An isoleucine on a β-strand, with small hydrophobic residues and charged ones nearby, marks the site on our target, a type III secretion system chaperone from Sulfidibacter corallicola.

The target sequence: MKATEKLNSWLISIGTDVGLALALNQNGICAVKREEGPPLILEADDDDPNLSMISPLVDLSRYSRTERRRLLETSLQMNHVGGLAEIGMLALDEAEDRLLLTWSMPLALLDEPKLAETMDALLRLAQTLKAGYESDFTAEREASAQHPPPEFPPLPGMFA

The starting minibinder, of 74 residues: SKKRRLIRRLLIEILERASDLFDDFDDFENDVEDDDDDDDDLDDITVRVRVRTKDGTYLLEADGNGNLSVEKIS

Predicted complex (target, then binder):
Amino acid sequence: MKATEKLNSWLISIGTDVGLALALNQNGICAVKREEGPPLILEADDDDPNLSMISPLVDLSRYSRTERRRLLETSLQMNHVGGLAEIGMLALDEAEDRLLLTWSMPLALLDEPKLAETMDALLRLAQTLKAGYESDFTAEREASAQHPPPEFPPLPGMFA
Amino acid sequence: SKKRRLIRRLLIEILERASDLFDDFDDFENDVEDDDDDDDDLDDITVRVRVRTKDGTYLLEADGNGNLSVEKIS
């Protein structure tokens, strides 16, 4: 049985248990979304024995360059051991300028209960992370609007 | 692959638009389809997702040219 066929049988079973139609499409992609929080996208390929899961957290293009930099720095700090180390990693999709929660594991190390548990954990984590990012920057934006940034930003590298 | 990265991008766009349009889901059915007749032509890829809401079922479509449409189908 191909790895994606086995994964698909697990997704169908999990979906039946929760009343959702979960299945991989012809490109090995499945998406799931709860009422609250970002979606979770699963990707698998028979040529790569790994399952990947991805959740979009933040559209960075909505933020100033300074806010974007701080958001990325915070994300790197969260990737530190003891932060997200057992569930996933924060990553930048530079092409879309988007912060993602990512996770990957060889399919050989998974079974249906572990898959279901991992999906639930990532959905909950993504919801918490997205809410936290939006809350923190909303407060900073309101404070910053009272004292706008300087009109004279330095050019990188030329004023050191 | 490039095809899968595009499908993922379009899927994310669709799901985010659905979250903006529909505040209160009874049920979310992820029925991801792509209408691709030729693997060498990424411009022809269209991703579709069906979203069940209290008002009915909607079909959301996105393509690689920035077009996104929403249609109530039941």

Nothing here rests on measurement; every structure and every effect is predicted. Each mutant is made from the best binder so far, the baseline, and compared with it.

The first mutant pairs I7R with V32S. On the binder's first helix, Ile7 lies against target Asn27 and Ile29; on its first strand, Val32 grazes target Asn25. Next to the baseline, this mutant is predicted to bind far worse. No reliable pose emerges, so there are no new contacts to interpret.

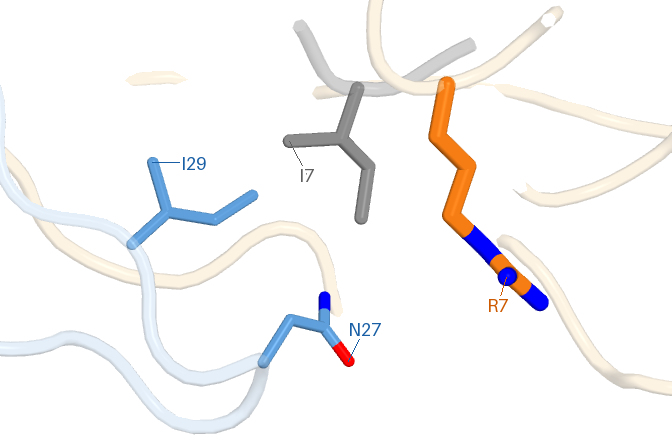
I7R, with the old side chain gray, the new one orange, and target Asn27 and Ile29 blue. These views use one predicted model apiece and draw its polar contacts as dashes; the text goes by what most predictions agree on, which may be fewer bonds.

R8M and N30I replace helical Arg8, which contacts target Ile41 and Ile54 and salt-bridges Glu43, and strand residue Asn30, which touches target Ala31. Modelled binding is about on par, so the baseline stays. Met8 loses the bridge but adds target Ile29, while Ile30 keeps its partner; hydrophobic contact may offset the lost charge pair.

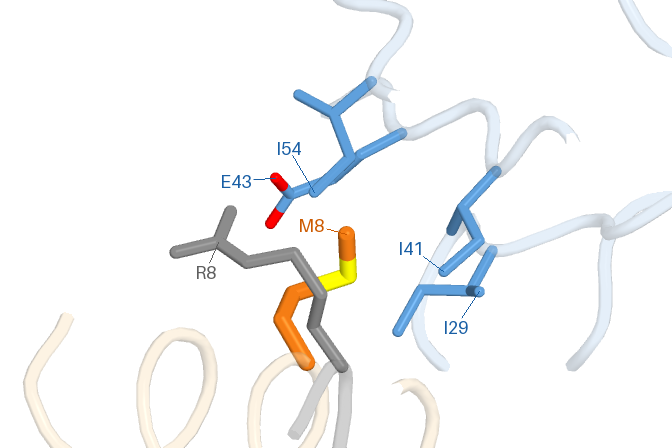
R8M among target Ile29, Ile41, Glu43 and Ile54.

F25E and N30L alter loop residue Phe25, resting on target Lys33, and again Asn30, over target Ala31. Predicted affinity goes up, and this becomes the baseline. The pose shifts: Leu30 covers target Ala31 and Val32, while Glu25 only brushes target Glu35. Leucine plausibly suits that nonpolar strand, though either change could be responsible.

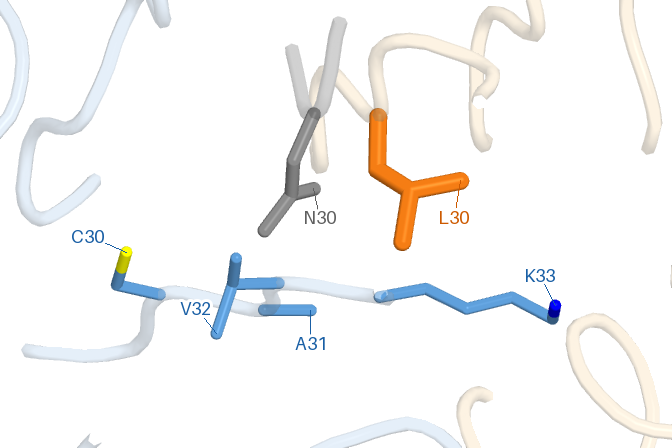
N30L beside target Cys30, Ala31, Val32 and Lys33.

I12E and D26K change helical Ile12, seated against target Ile41, Pro56 and Arg98, and loop residue Asp26, just touching target Glu35. The pair seems, in the model, to strongly disfavor complex formation. No dependable pose results; a carboxylate in that largely nonpolar seat is the likely problem.

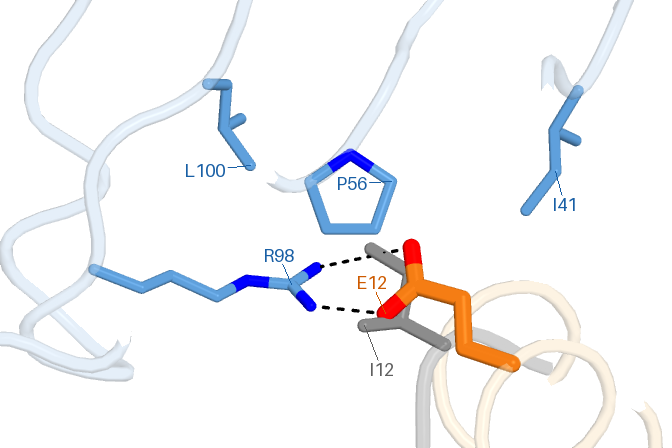
I12E facing target Ile41, Pro56, Arg98 and Leu100.

E33D and D34V lie on the binder's strand, where Glu33 grazes target Asn25 and Asp34 hydrogen-bonds with target Asn25, Gln26 and Asn27. Computed binding shows a gain, and both are kept. Asp33 stays marginal, while Val34 leans on target Asn27. Perhaps the old hydrogen bonds did not repay the cost of desolvating an aspartate.

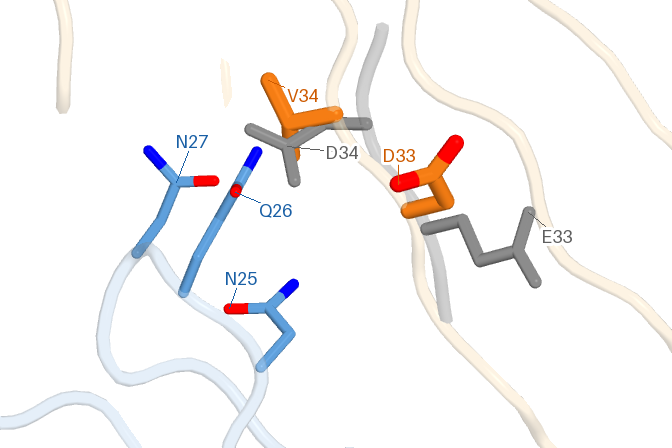
D34V and E33D near target Asn25, Gln26 and Asn27.

L15Y and F28L replace helical Leu15, spanning target Pro39 and Ile41, and loop residue Phe28, against target Lys33. This mutant is expected to bind worse than the baseline. Leu28 keeps its partner, but Tyr15 loses target Ile41, suggesting that the ring fits less well.

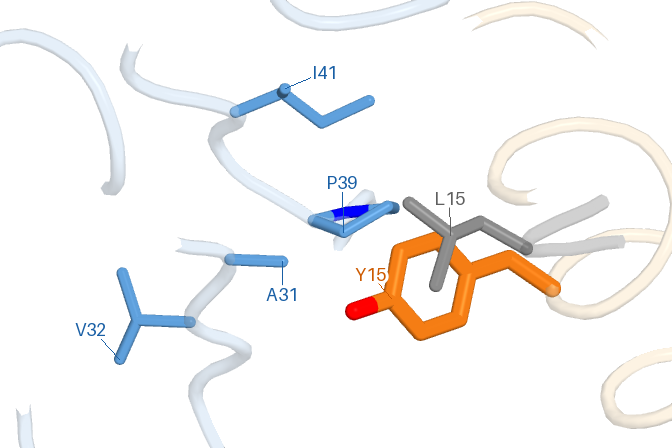
L15Y with target Ala31, Val32, Pro39 and Ile41.

I12Y and S19E are both helical: Ile12 sits on target Ile41, Pro56 and Arg98, and Ser19 skims target Lys33 and Pro39. The pair makes a far inferior binder in the prediction. Tyr12 adds target Leu100, and Glu19 settles against target Lys33. These added contacts do not explain the loss, though tyrosine may be too bulky.

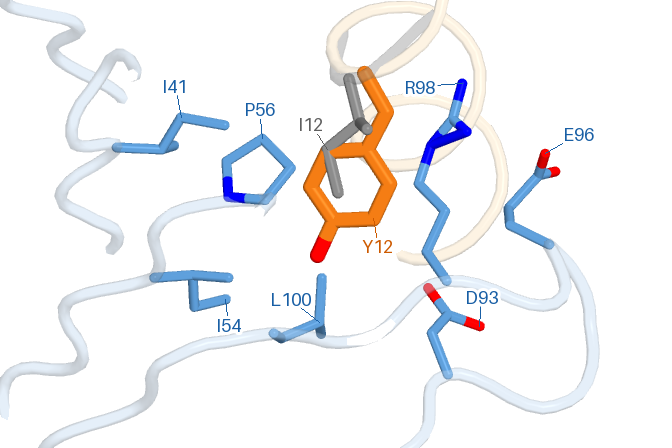
I12Y amid target Ile41, Pro56, Arg98 and Leu100.

D26K and F28I alter the binder's loop, where Asp26 brushes target Glu35 and Phe28 meets target Lys33. Predicted affinity rises, and both join the baseline. Lys26 makes a main-chain hydrogen bond with target Glu35, and Ile28 retains the lysine contact. A less acidic loop probably sits more comfortably beside the target's glutamates.

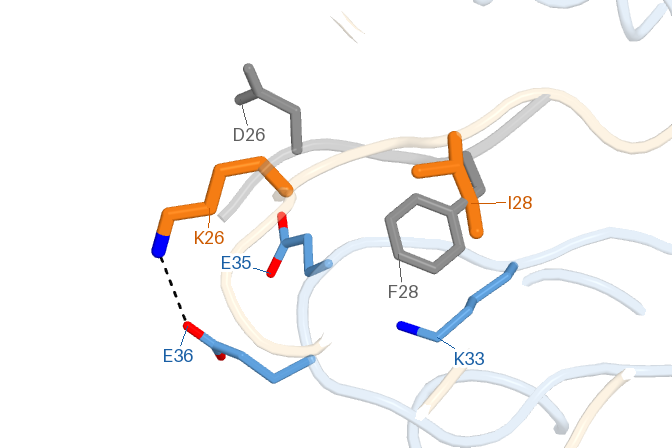
D26K and F28I beside target Lys33, Glu35 and Glu36.

D24G and K72R affect a loop aspartate and a lysine on the binder's fourth strand, neither in steady contact with the target. Modelled complex formation seems essentially unaffected, and neither is kept. Arg72 stays unengaged, and Gly24 takes over Lys26's main-chain bond to target Glu35, apparently an even trade.

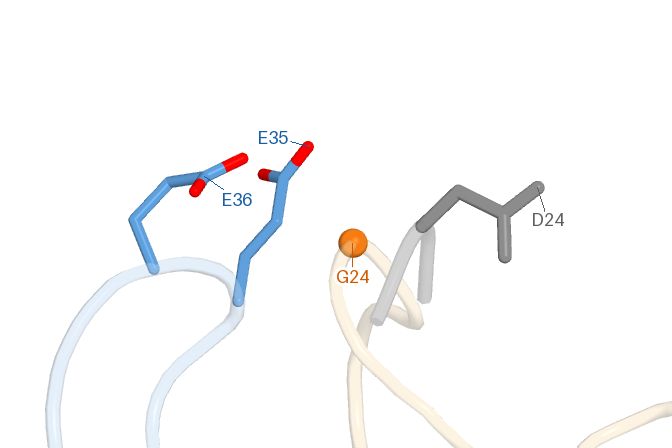
D24G near target Glu35 and Glu36.

E29L and D36L remove two hydrogen-bonding acids: strand residue Glu29 bonds to the backbone of target Ala21, and loop residue Asp36 to target Asn27. Computed binding shows a large loss. Both leucines make only glancing contact, so polar bonds seem to be surrendered with little packing in return.

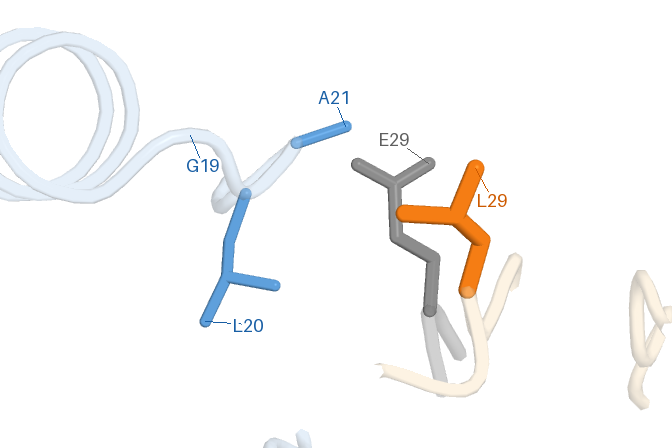
E29L beside target Gly19, Leu20 and Ala21.

I28E and D36E change Ile28, lying on target Lys33, and Asp36, bonded to target Asn27. Against the baseline, this mutant is predicted to bind much worse. Glu36 preserves its bond, whereas Glu28 trades packing for a main-chain bond to the lysine. That lysine's aliphatic stem may prefer a hydrophobic neighbor.

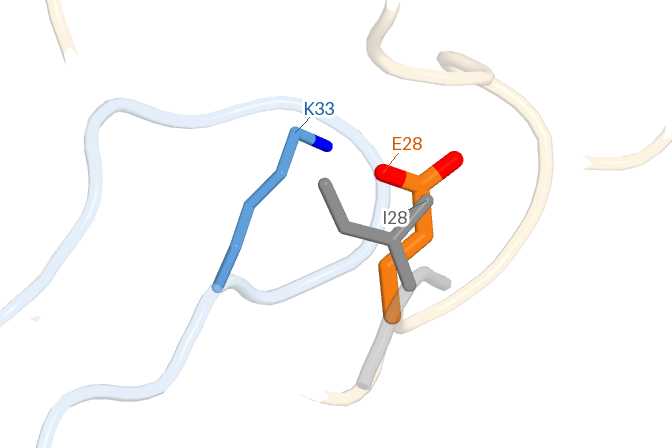
I28E next to target Lys33.

L11W and D36H replace helical Leu11, on target Ile41, and Asp36, the partner of target Asn27. They presumably leave the binder far inferior in predicted affinity. The complex has no trustworthy pose; crowding by tryptophan is plausible, but the histidine cannot be excluded.

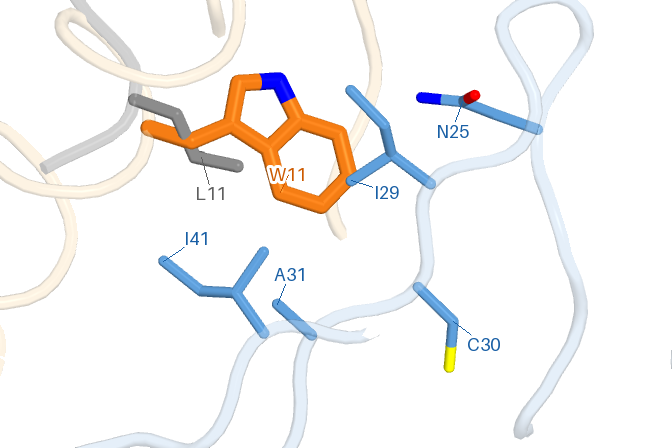
L11W with target Ile29, Cys30, Ala31 and Ile41.

E16D and L30M alter helical Glu16, salt-bridged to target Arg98, and Leu30, over target Ala31 and Val32. Predicted affinity goes down. Asp16 keeps the bridge and Met30 adds target Lys33, while binder Asp36 releases target Asn27. The contacts offer no clear explanation.

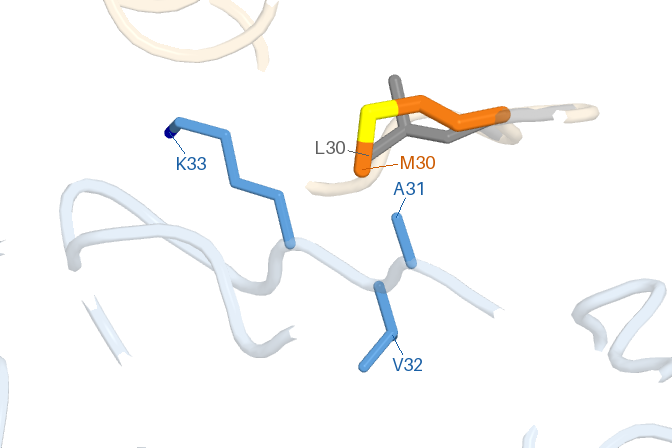
L30M against target Ala31, Val32 and Lys33.

R8A and V32I change Arg8, which bridges to target Glu43 and covers Ile54, and Val32, which has a backbone hydrogen bond with target Asn25. Modelled complex formation seems strongly disfavored. Ile32 picks up target Ala31, but Ala8 scarcely reaches target Ile41 and Ile54. Since methionine was tolerated at binder position 8, reach may matter more there than charge.

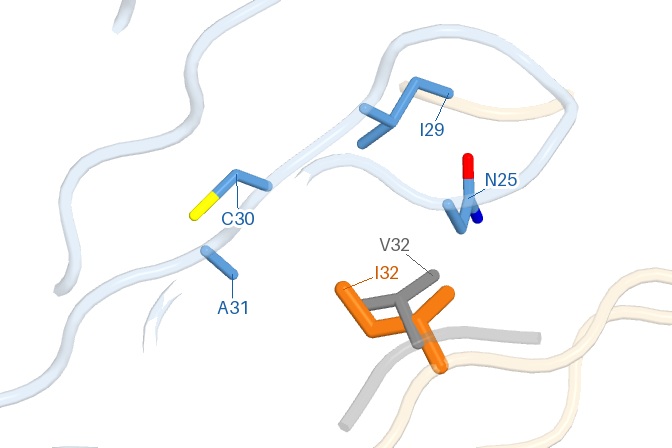
V32I near target Asn25, Ile29, Cys30 and Ala31.

K26E and E29A replace Lys26 and Glu29, bonded to the target backbone at Glu35 and Ala21 respectively. The computed result is a loss in binding. Ala29 contacts target Leu20 and Ala21, but both bonds disappear, and Glu26 merely skims the target's loop. Returning an acid to the vicinity of target Glu35 may contribute.

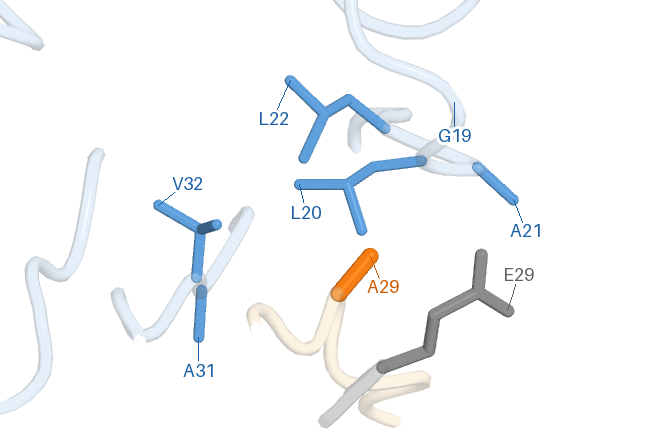
E29A with target Leu20, Ala21, Ala31 and Val32.

I12G and I28V shrink two binder isoleucines, one on target Ile41, Pro56 and Arg98, the other on target Lys33. The mutant is expected to bind far worse than the baseline. Val28 retains its contact, while Gly12 holds nothing steadily. Glycine probably leaves a cavity and may also loosen the helix.

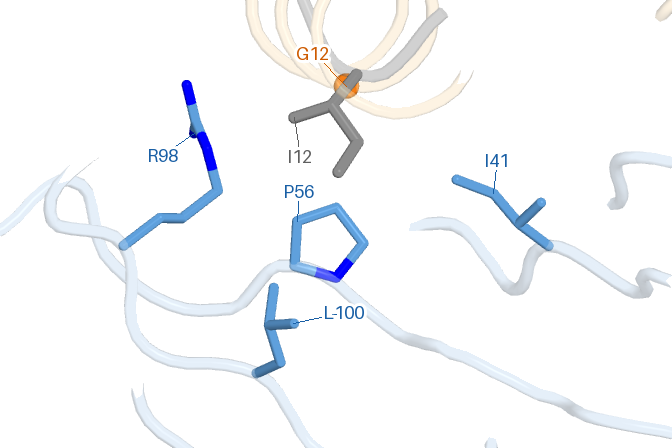
I12G opposite target Ile41, Pro56, Arg98 and Leu100.

A18V and V32I enlarge helical Ala18, which has no steady partner, and Val32, with its backbone bond to target Asn25. The pair makes the binder superior in predicted binding, and both are kept. Val18 grazes target Lys33; Ile32 keeps its bond and adds target Cys30 and Ala31. The binder's loop now bonds through Asp23 to target Glu36, while the Lys26 and Asp36 bonds lapse. Fuller strand packing may help, which would point to R8A as the cause of the earlier loss with V32I.

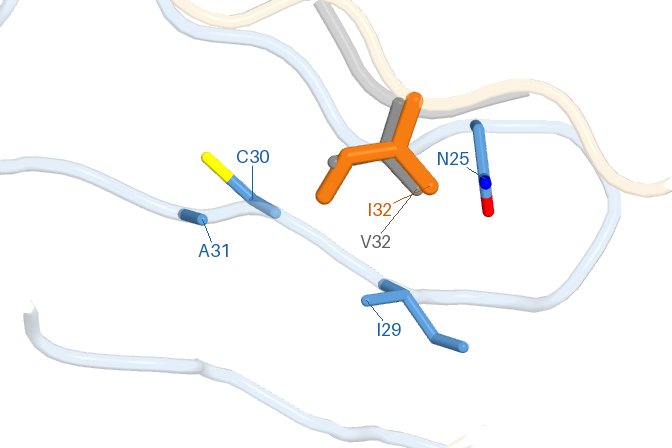
V32I alongside target Asn25, Ile29, Cys30 and Ala31.

That mutant is the best overall, with a confidently modelled interface and far better predicted binding than the start. It carries A18V, F25E, D26K, F28I, N30L, V32I, E33D and D34V.

Its sequence: SKKRRLIRRLLIEILERVSDLFDDEKDIELDIDVDDDDDDDLDDITVRVRVRTKDGTYLLEADGNGNLSVEKIS

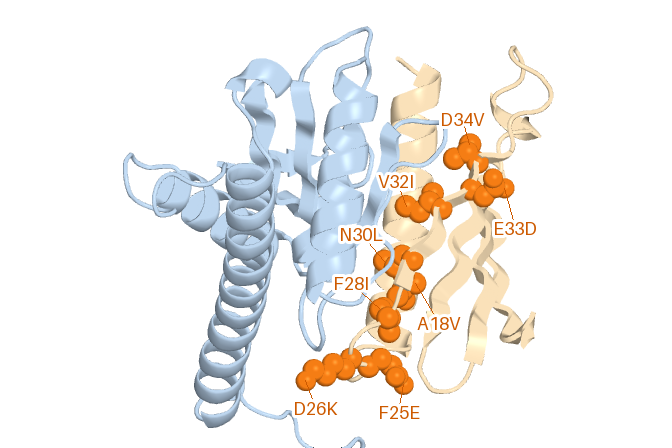
The final complex, target pale blue and binder pale orange, with side chains that differ from the start as orange spheres.

Because the changes came in pairs, preferences at single positions remain inferences. On the binder's helix, the predictions favor medium-sized aliphatic residues, Leu11, Ile12 and Leu15, around target Ile41, Pro39 and Pro56. Flanking them are a long side chain at position 8, reaching target Glu43 and Ile54, and Glu16, paired with target Arg98.

Along the binder's loop and strand, they favor branched hydrophobic residues at 28, 30, 32 and 34, following the target from Lys33 back to Asn27. They also favor keeping binder Glu29 for the backbone of target Ala21, and lysine over an acid at binder position 26. Binder Asp36 is safest left alone, although its hydrogen bond appears dispensable. What they disfavor is charge, aromatic bulk or a cavity in the helix's hydrophobic patch, a short side chain at 8, and an acid at 28.